Side-chain replacements in a nanobody against phosphoglycerate mutase

The target is a bacterial phosphoglycerate mutase: MLRSRTPFIPALASLALCGGQALAQDTASVAALVDALQSGGHILYVRHAMTETDYADQVAAKLGDCATQRVLSEAGWQQAKAIGAAISALEIPVGDVVSSEYCRAWQTADLAFGRYRQDAALNFAPAEDYTQSDLDMMSANVATVMTQIPQDGNLVIVGHDDPFEAATGIYPEPQGVAYVIAPRDDGFTVLGRIGPDDWPAS

The starting nanobody, numbered sequentially like the target, is: QVQLQESGGGLVQPGGSLRLSCAASGSSISDYYTGWYRQAPGKQRELVAAILSGGRKLYADSVKGRFTISRDNAKNTVYLQMNSLKPEDTAVYYCTAMLELFNPAYWGQGTQVTVSS

All structures here are models, so every effect on binding is a prediction and not a measurement.

The first trial makes the replacement G54D in the binder's CDR2, and computed binding goes down. Gly54 only grazes the target's Tyr171, and with aspartate there the nanobody has no reliable modelled position. The loop may need glycine's flexibility, or an added negative charge may be unwelcome near the target's acidic residues. The starting design remains the reference, the best design so far.

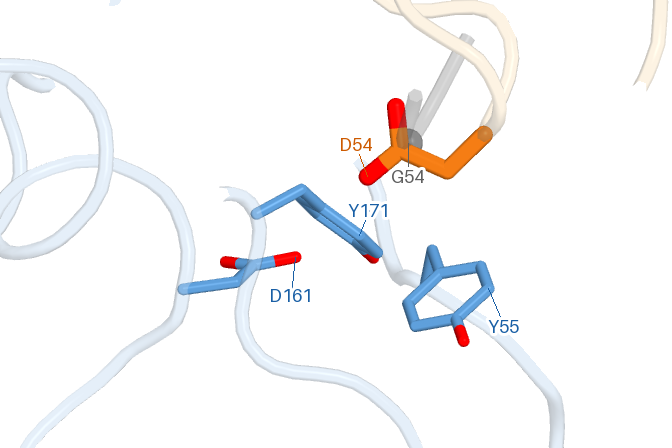
G54D laid onto the earlier pose, with the old residue gray, the new one orange and the target's Tyr55, Asp161 and Tyr171 blue. Dashes in these pictures mark polar contacts in a single prediction; some don't hold up in repeat predictions, and the text doesn't count them.

With L58N, also in CDR2, computed binding falls. The binder's Leu58 rests against the target's Tyr130, Thr131 and Leu135, whereas the asparagine variant cannot be placed with confidence. Asparagine is close to leucine in size, so its polar amide is the likely mismatch with this largely nonpolar patch.

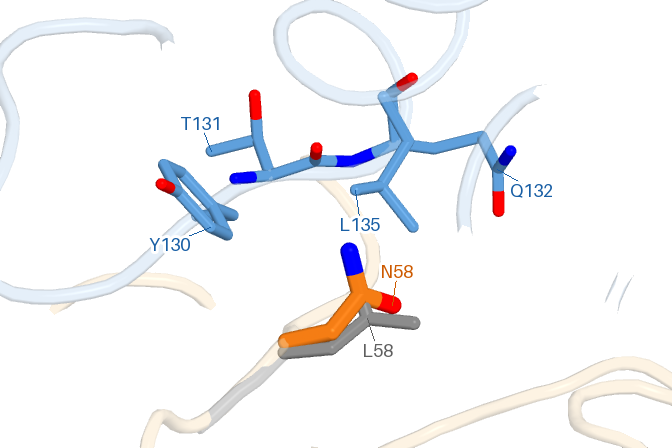
L58N superimposed on the earlier pose, beside the target's Tyr130, Thr131, Gln132 and Leu135.

R56Q in CDR2 lowers computed binding. In the reference, Arg56 forms a salt bridge with the target's Asp162, hydrogen bonds to the backbone of Ala127 and Glu128, and both lies against and hydrogen bonds to Tyr130. No dependable complex emerges with glutamine. It can still donate hydrogen bonds, but it is shorter and uncharged, and probably cannot link the target's loop and its acidic helix as arginine does.

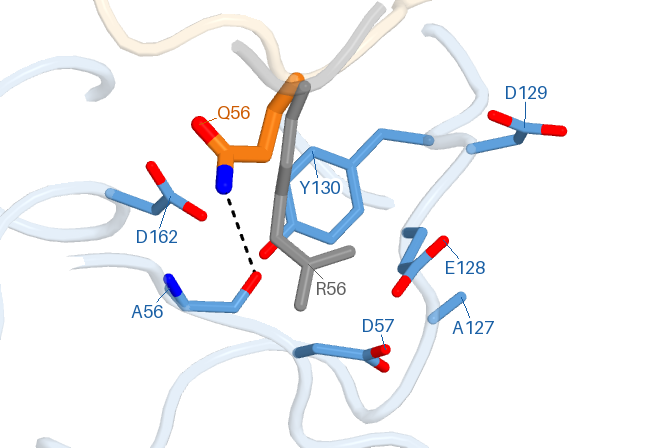
R56Q among target residues including Ala127, Glu128, Tyr130 and Asp162.

The next trial is L58S, and computed binding goes down. The model gives no trustworthy arrangement to compare with leucine's contacts on the target's Tyr130, Thr131 and Leu135. Serine is both small and polar, so it presumably leaves uncovered much of the surface that leucine buries.

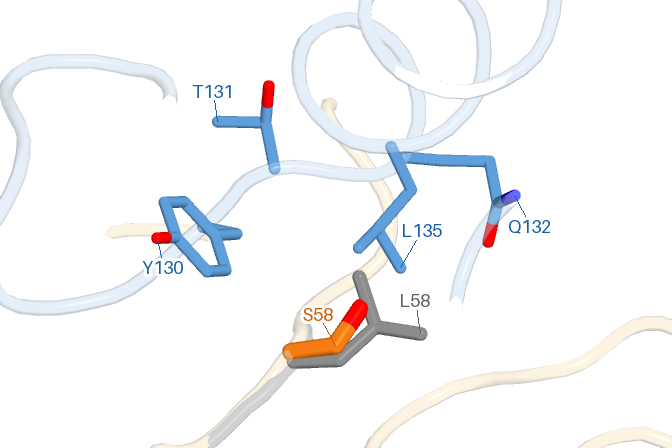
L58S with the target's Tyr130, Thr131, Gln132 and Leu135.

Computed binding also drops with L58H. Histidine offers more bulk than serine to the target patch around Leu135, yet the variant's placement is again uncertain. This suggests that filling the space is not enough, and that a flat, polar ring is a poor substitute for leucine's branched hydrocarbon.

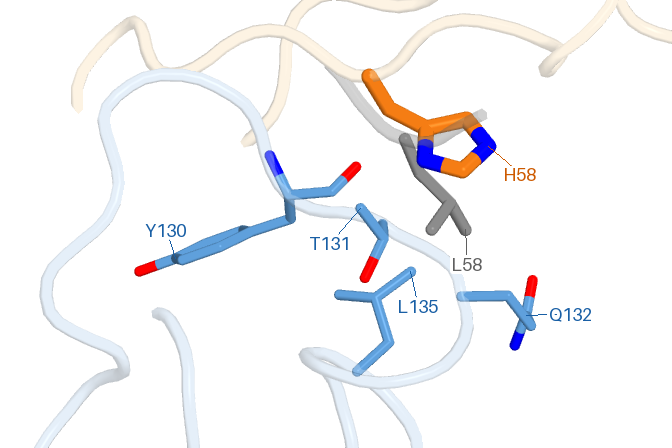
L58H near the target's Tyr130, Thr131, Gln132 and Leu135.

With L52R in CDR2, computed binding goes up. Leu52 makes only glancing contact with the target's Tyr130 and Glu165, while Arg52 forms salt bridges with both Asp162 and Glu165. The nanobody shifts on the target, and its framework residue Asp61 gains packing against the target's Ser133. The likely benefit is that a lightly used hydrophobic side chain gives way to a long, positive one facing two carboxylates. This design becomes the reference.

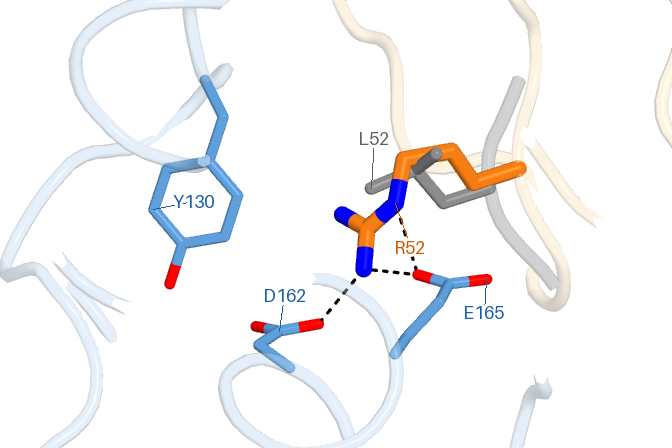
L52R with the target's Tyr130, Asp162 and Glu165.

Y33W, in CDR1, leaves computed binding about level. The binder's Tyr33 leans on the target's Glu165 and hydrogen bonds to it, with another hydrogen bond to the backbone of Tyr171. Tryptophan keeps both interactions with Glu165 and loses the one with Tyr171. That backbone bond may be dispensable as long as an aromatic ring with a hydrogen bond donor meets the glutamate. The reference keeps Tyr33.

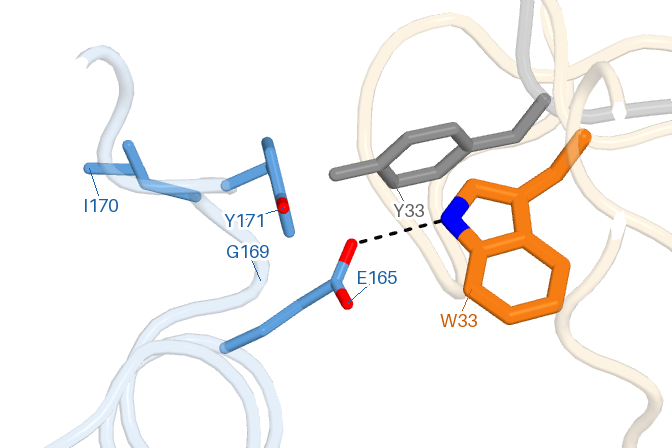
Y33W beside the target's Glu165, Gly169, Ile170 and Tyr171.

Y59V in CDR2 sends computed binding sharply down. In the reference, Tyr59 lies against the target's Asp129, and its backbone hydrogen bonds to the backbones of Tyr130 and Gln132. The valine variant finds no convincing position. Valine has the same backbone groups, so the loss may come from removing the ring, which could help hold this stretch of the binder against the target's loop.

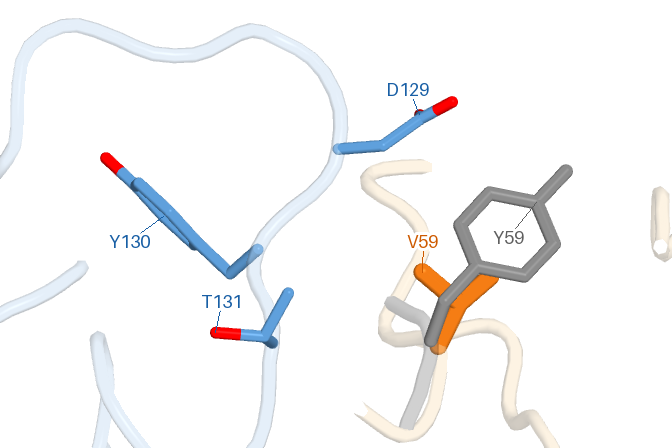
Y59V with the target's Asp129, Tyr130 and Thr131.

L58H is tried again, now alongside Arg52, and computed binding falls steeply. Leu58 still touches the target's Tyr130, Thr131 and Leu135 in this reference, and histidine again leaves the complex poorly defined. The salt bridges added at binder position 52 apparently cannot make up for an unsuitable side chain here.

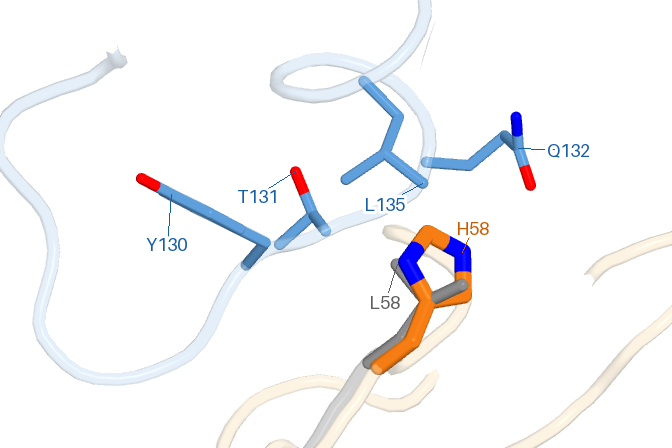
L58H laid onto the earlier design's pose, with the target's Tyr130, Thr131, Gln132 and Leu135.

Computed binding goes far down with Y59I. Tyrosine's packing on the target's Asp129 and its backbone pairing give way to a model too uncertain to read. Isoleucine is larger than valine but also fares badly, which suggests that hydrophobicity alone does not serve this position. Both lack the ring and both branch close to the backbone, so these trials cannot separate the two causes.

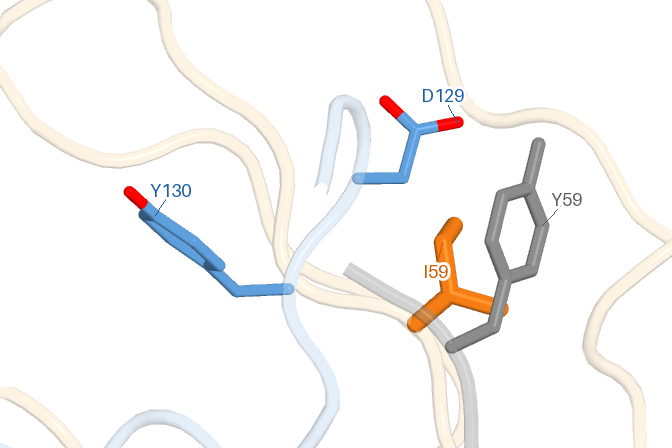
Y59I next to the target's Asp129 and Tyr130.

The replacement Y33S brings a large drop in computed binding. Where Tyr33 engages the target's Glu165 and Tyr171, the serine variant has no well-supported pose. Serine keeps a hydroxyl but holds it much closer to the backbone. Since tryptophan is tolerated, the position seems to need the reach and packing surface of a large ring.

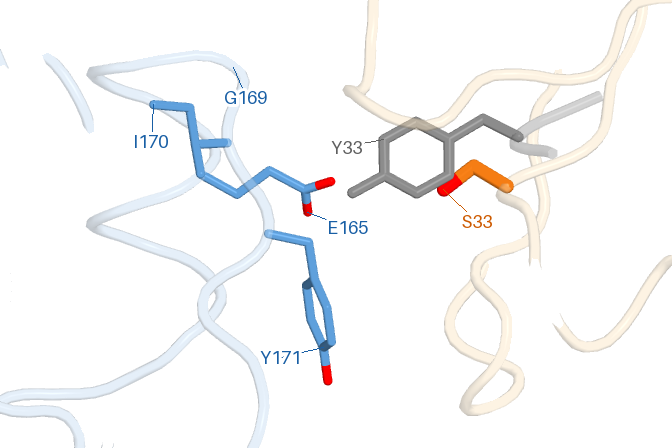
Y33S with the target's Glu165, Gly169, Ile170 and Tyr171.

With L58Y, computed binding goes down by a wide margin. No reliable contacts can be assigned to the tyrosine in place of leucine's with the target's Tyr130, Thr131 and Leu135. Tyrosine has plenty of nonpolar surface, but its long, rigid side chain may not fit where the neighbouring binder residues, Lys57 and Tyr59, pair closely with the target's backbone.

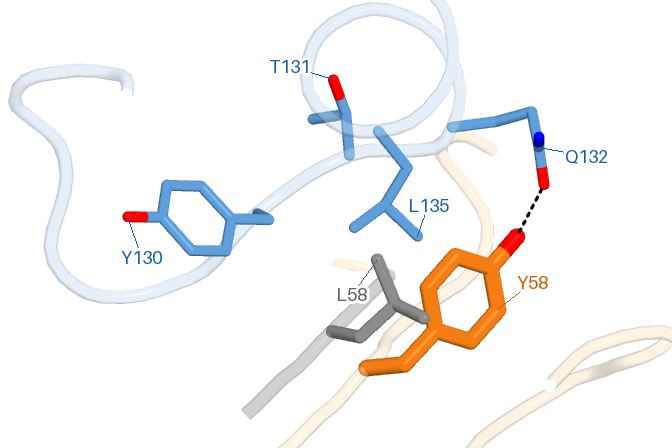
L58Y beside the target's Tyr130, Thr131, Gln132 and Leu135.

L58I raises computed binding. Of leucine's partners on the target, Tyr130, Thr131 and Leu135, isoleucine retains only Leu135, so the contacts do not explain the gain. Unlike the other replacements here, it preserves leucine's size and aliphatic character, and its branching may favor the extended backbone that pairs with the target. The reference now carries Arg52 and Ile58.

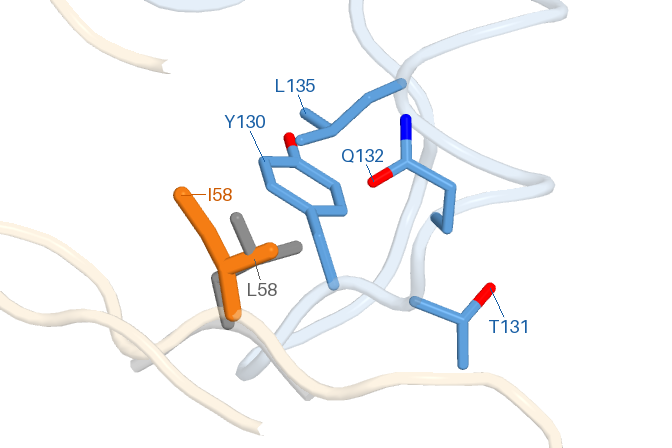
L58I with the target's Tyr130, Thr131, Gln132 and Leu135.

In CDR3, E100R takes computed binding up. The binder's Glu100 sits against the target's Ile170, and arginine keeps that contact while adding a salt bridge to the target's Asp26. The pose shifts, and the binder's Asp61 loses its packing against the target's Thr131. Reversing the charge probably helps by giving another of the target's carboxylates a partner. Arg100 joins Arg52 and Ile58 in the reference.

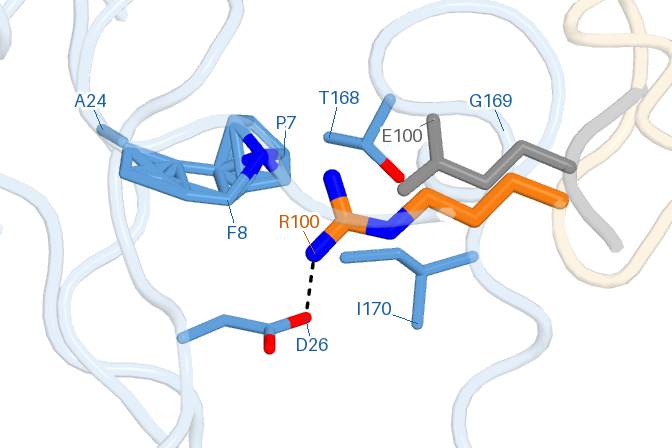
E100R among target residues including Asp26, Thr168, Gly169 and Ile170.

The trial of R52K sees computed binding go down sharply. In the current reference, Arg52 forms a salt bridge with the target's Glu165 and lies against Tyr171. Lysine bridges to both Asp162 and Glu165 but gives up Tyr171, and the nanobody moves. The binder's Arg56 loses its packing on the target's Glu128, while its Lys57 and Tyr59 lose, respectively, a backbone hydrogen bond and packing with the target's Asp129. Positive charge alone therefore seems insufficient. Arginine's longer reach and flat guanidinium group may let it meet the acidic helix while the rest of CDR2 stays seated on the loop.

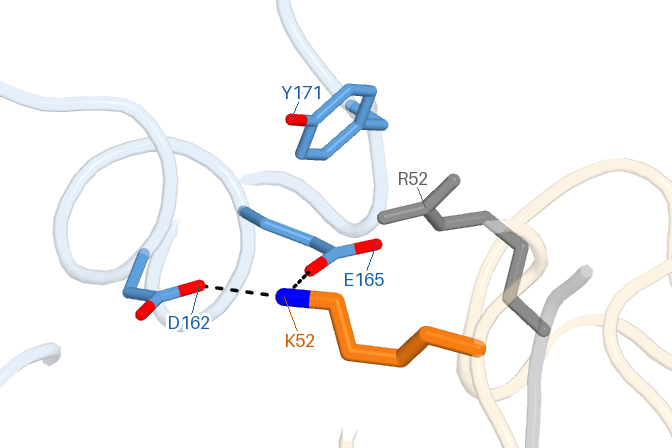
R52K with the target's Asp162, Glu165 and Tyr171.

R52W lowers computed binding greatly. Tryptophan trades arginine's salt bridge and Tyr171 contact for packing against the target's Leu135, Asp162, Glu165 and Ala166. In the shifted pose, the binder's Ser53 gains a hydrogen bond to the target's Glu165 and contact with Tyr171. However, the binder's Arg56 comes away from the target's Glu128, and its Lys57 and Leu101 lose their backbone hydrogen bonds to the target's Asp129 and Gly169. Covering carboxylates without a balancing charge is probably costly, and, as with lysine, contacts with the target's loop are lost.

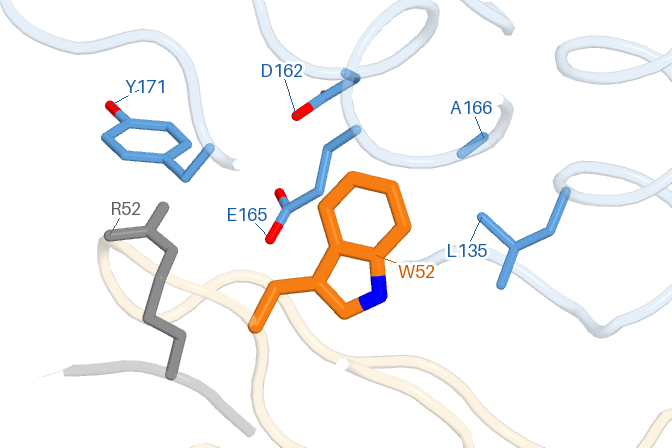
R52W beside the target's Leu135, Asp162, Glu165, Ala166 and Tyr171.

The best design overall carries L52R, L58I and E100R. Its computed binding is far above that of the starting nanobody, and its interface is predicted with confidence. Its sequence is: QVQLQESGGGLVQPGGSLRLSCAASGSSISDYYTGWYRQAPGKQRELVAAIRSGGRKIYADSVKGRFTISRDNAKNTVYLQMNSLKPEDTAVYYCTAMLRLFNPAYWGQGTQVTVSS

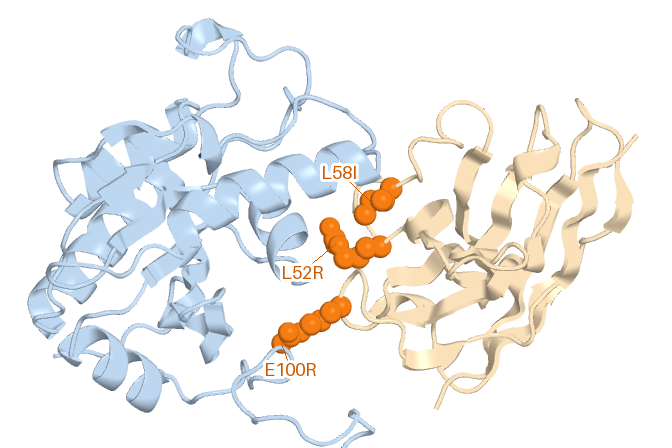
The whole final complex, with the target pale blue, the binder pale orange and the side chains from L52R, L58I and E100R as orange spheres.

The predictions favor a binder that meets this target's acidic residues with arginines. In the best design, the binder's Arg52 pairs with the target's Glu165, Arg56 with Asp162, and Arg100 with Asp26. They also favor keeping CDR2 against the target segment from Glu128 to Gln132, where the binder's Lys57 and Tyr59 make backbone hydrogen bonds. Binder position 59 does best with tyrosine, and position 58 with a medium-sized aliphatic side chain facing the target's Leu135, isoleucine ahead of leucine. Binder position 33 suits a large aromatic residue that can hydrogen bond to the target's Glu165, either tyrosine or tryptophan. The binder's Asp61, Lys64, Leu101 and Phe102 complete the modelled interface, though their preferences are untested.

On the binder, the predictions argue against aspartate at 54, glutamine at 56, polar or aromatic residues at 58, valine or isoleucine at 59, and serine at 33. At 52 they disfavor both lysine and tryptophan, which suggests that new local contacts are worth little if the binder loosens its modelled hold on the target's loop to make them.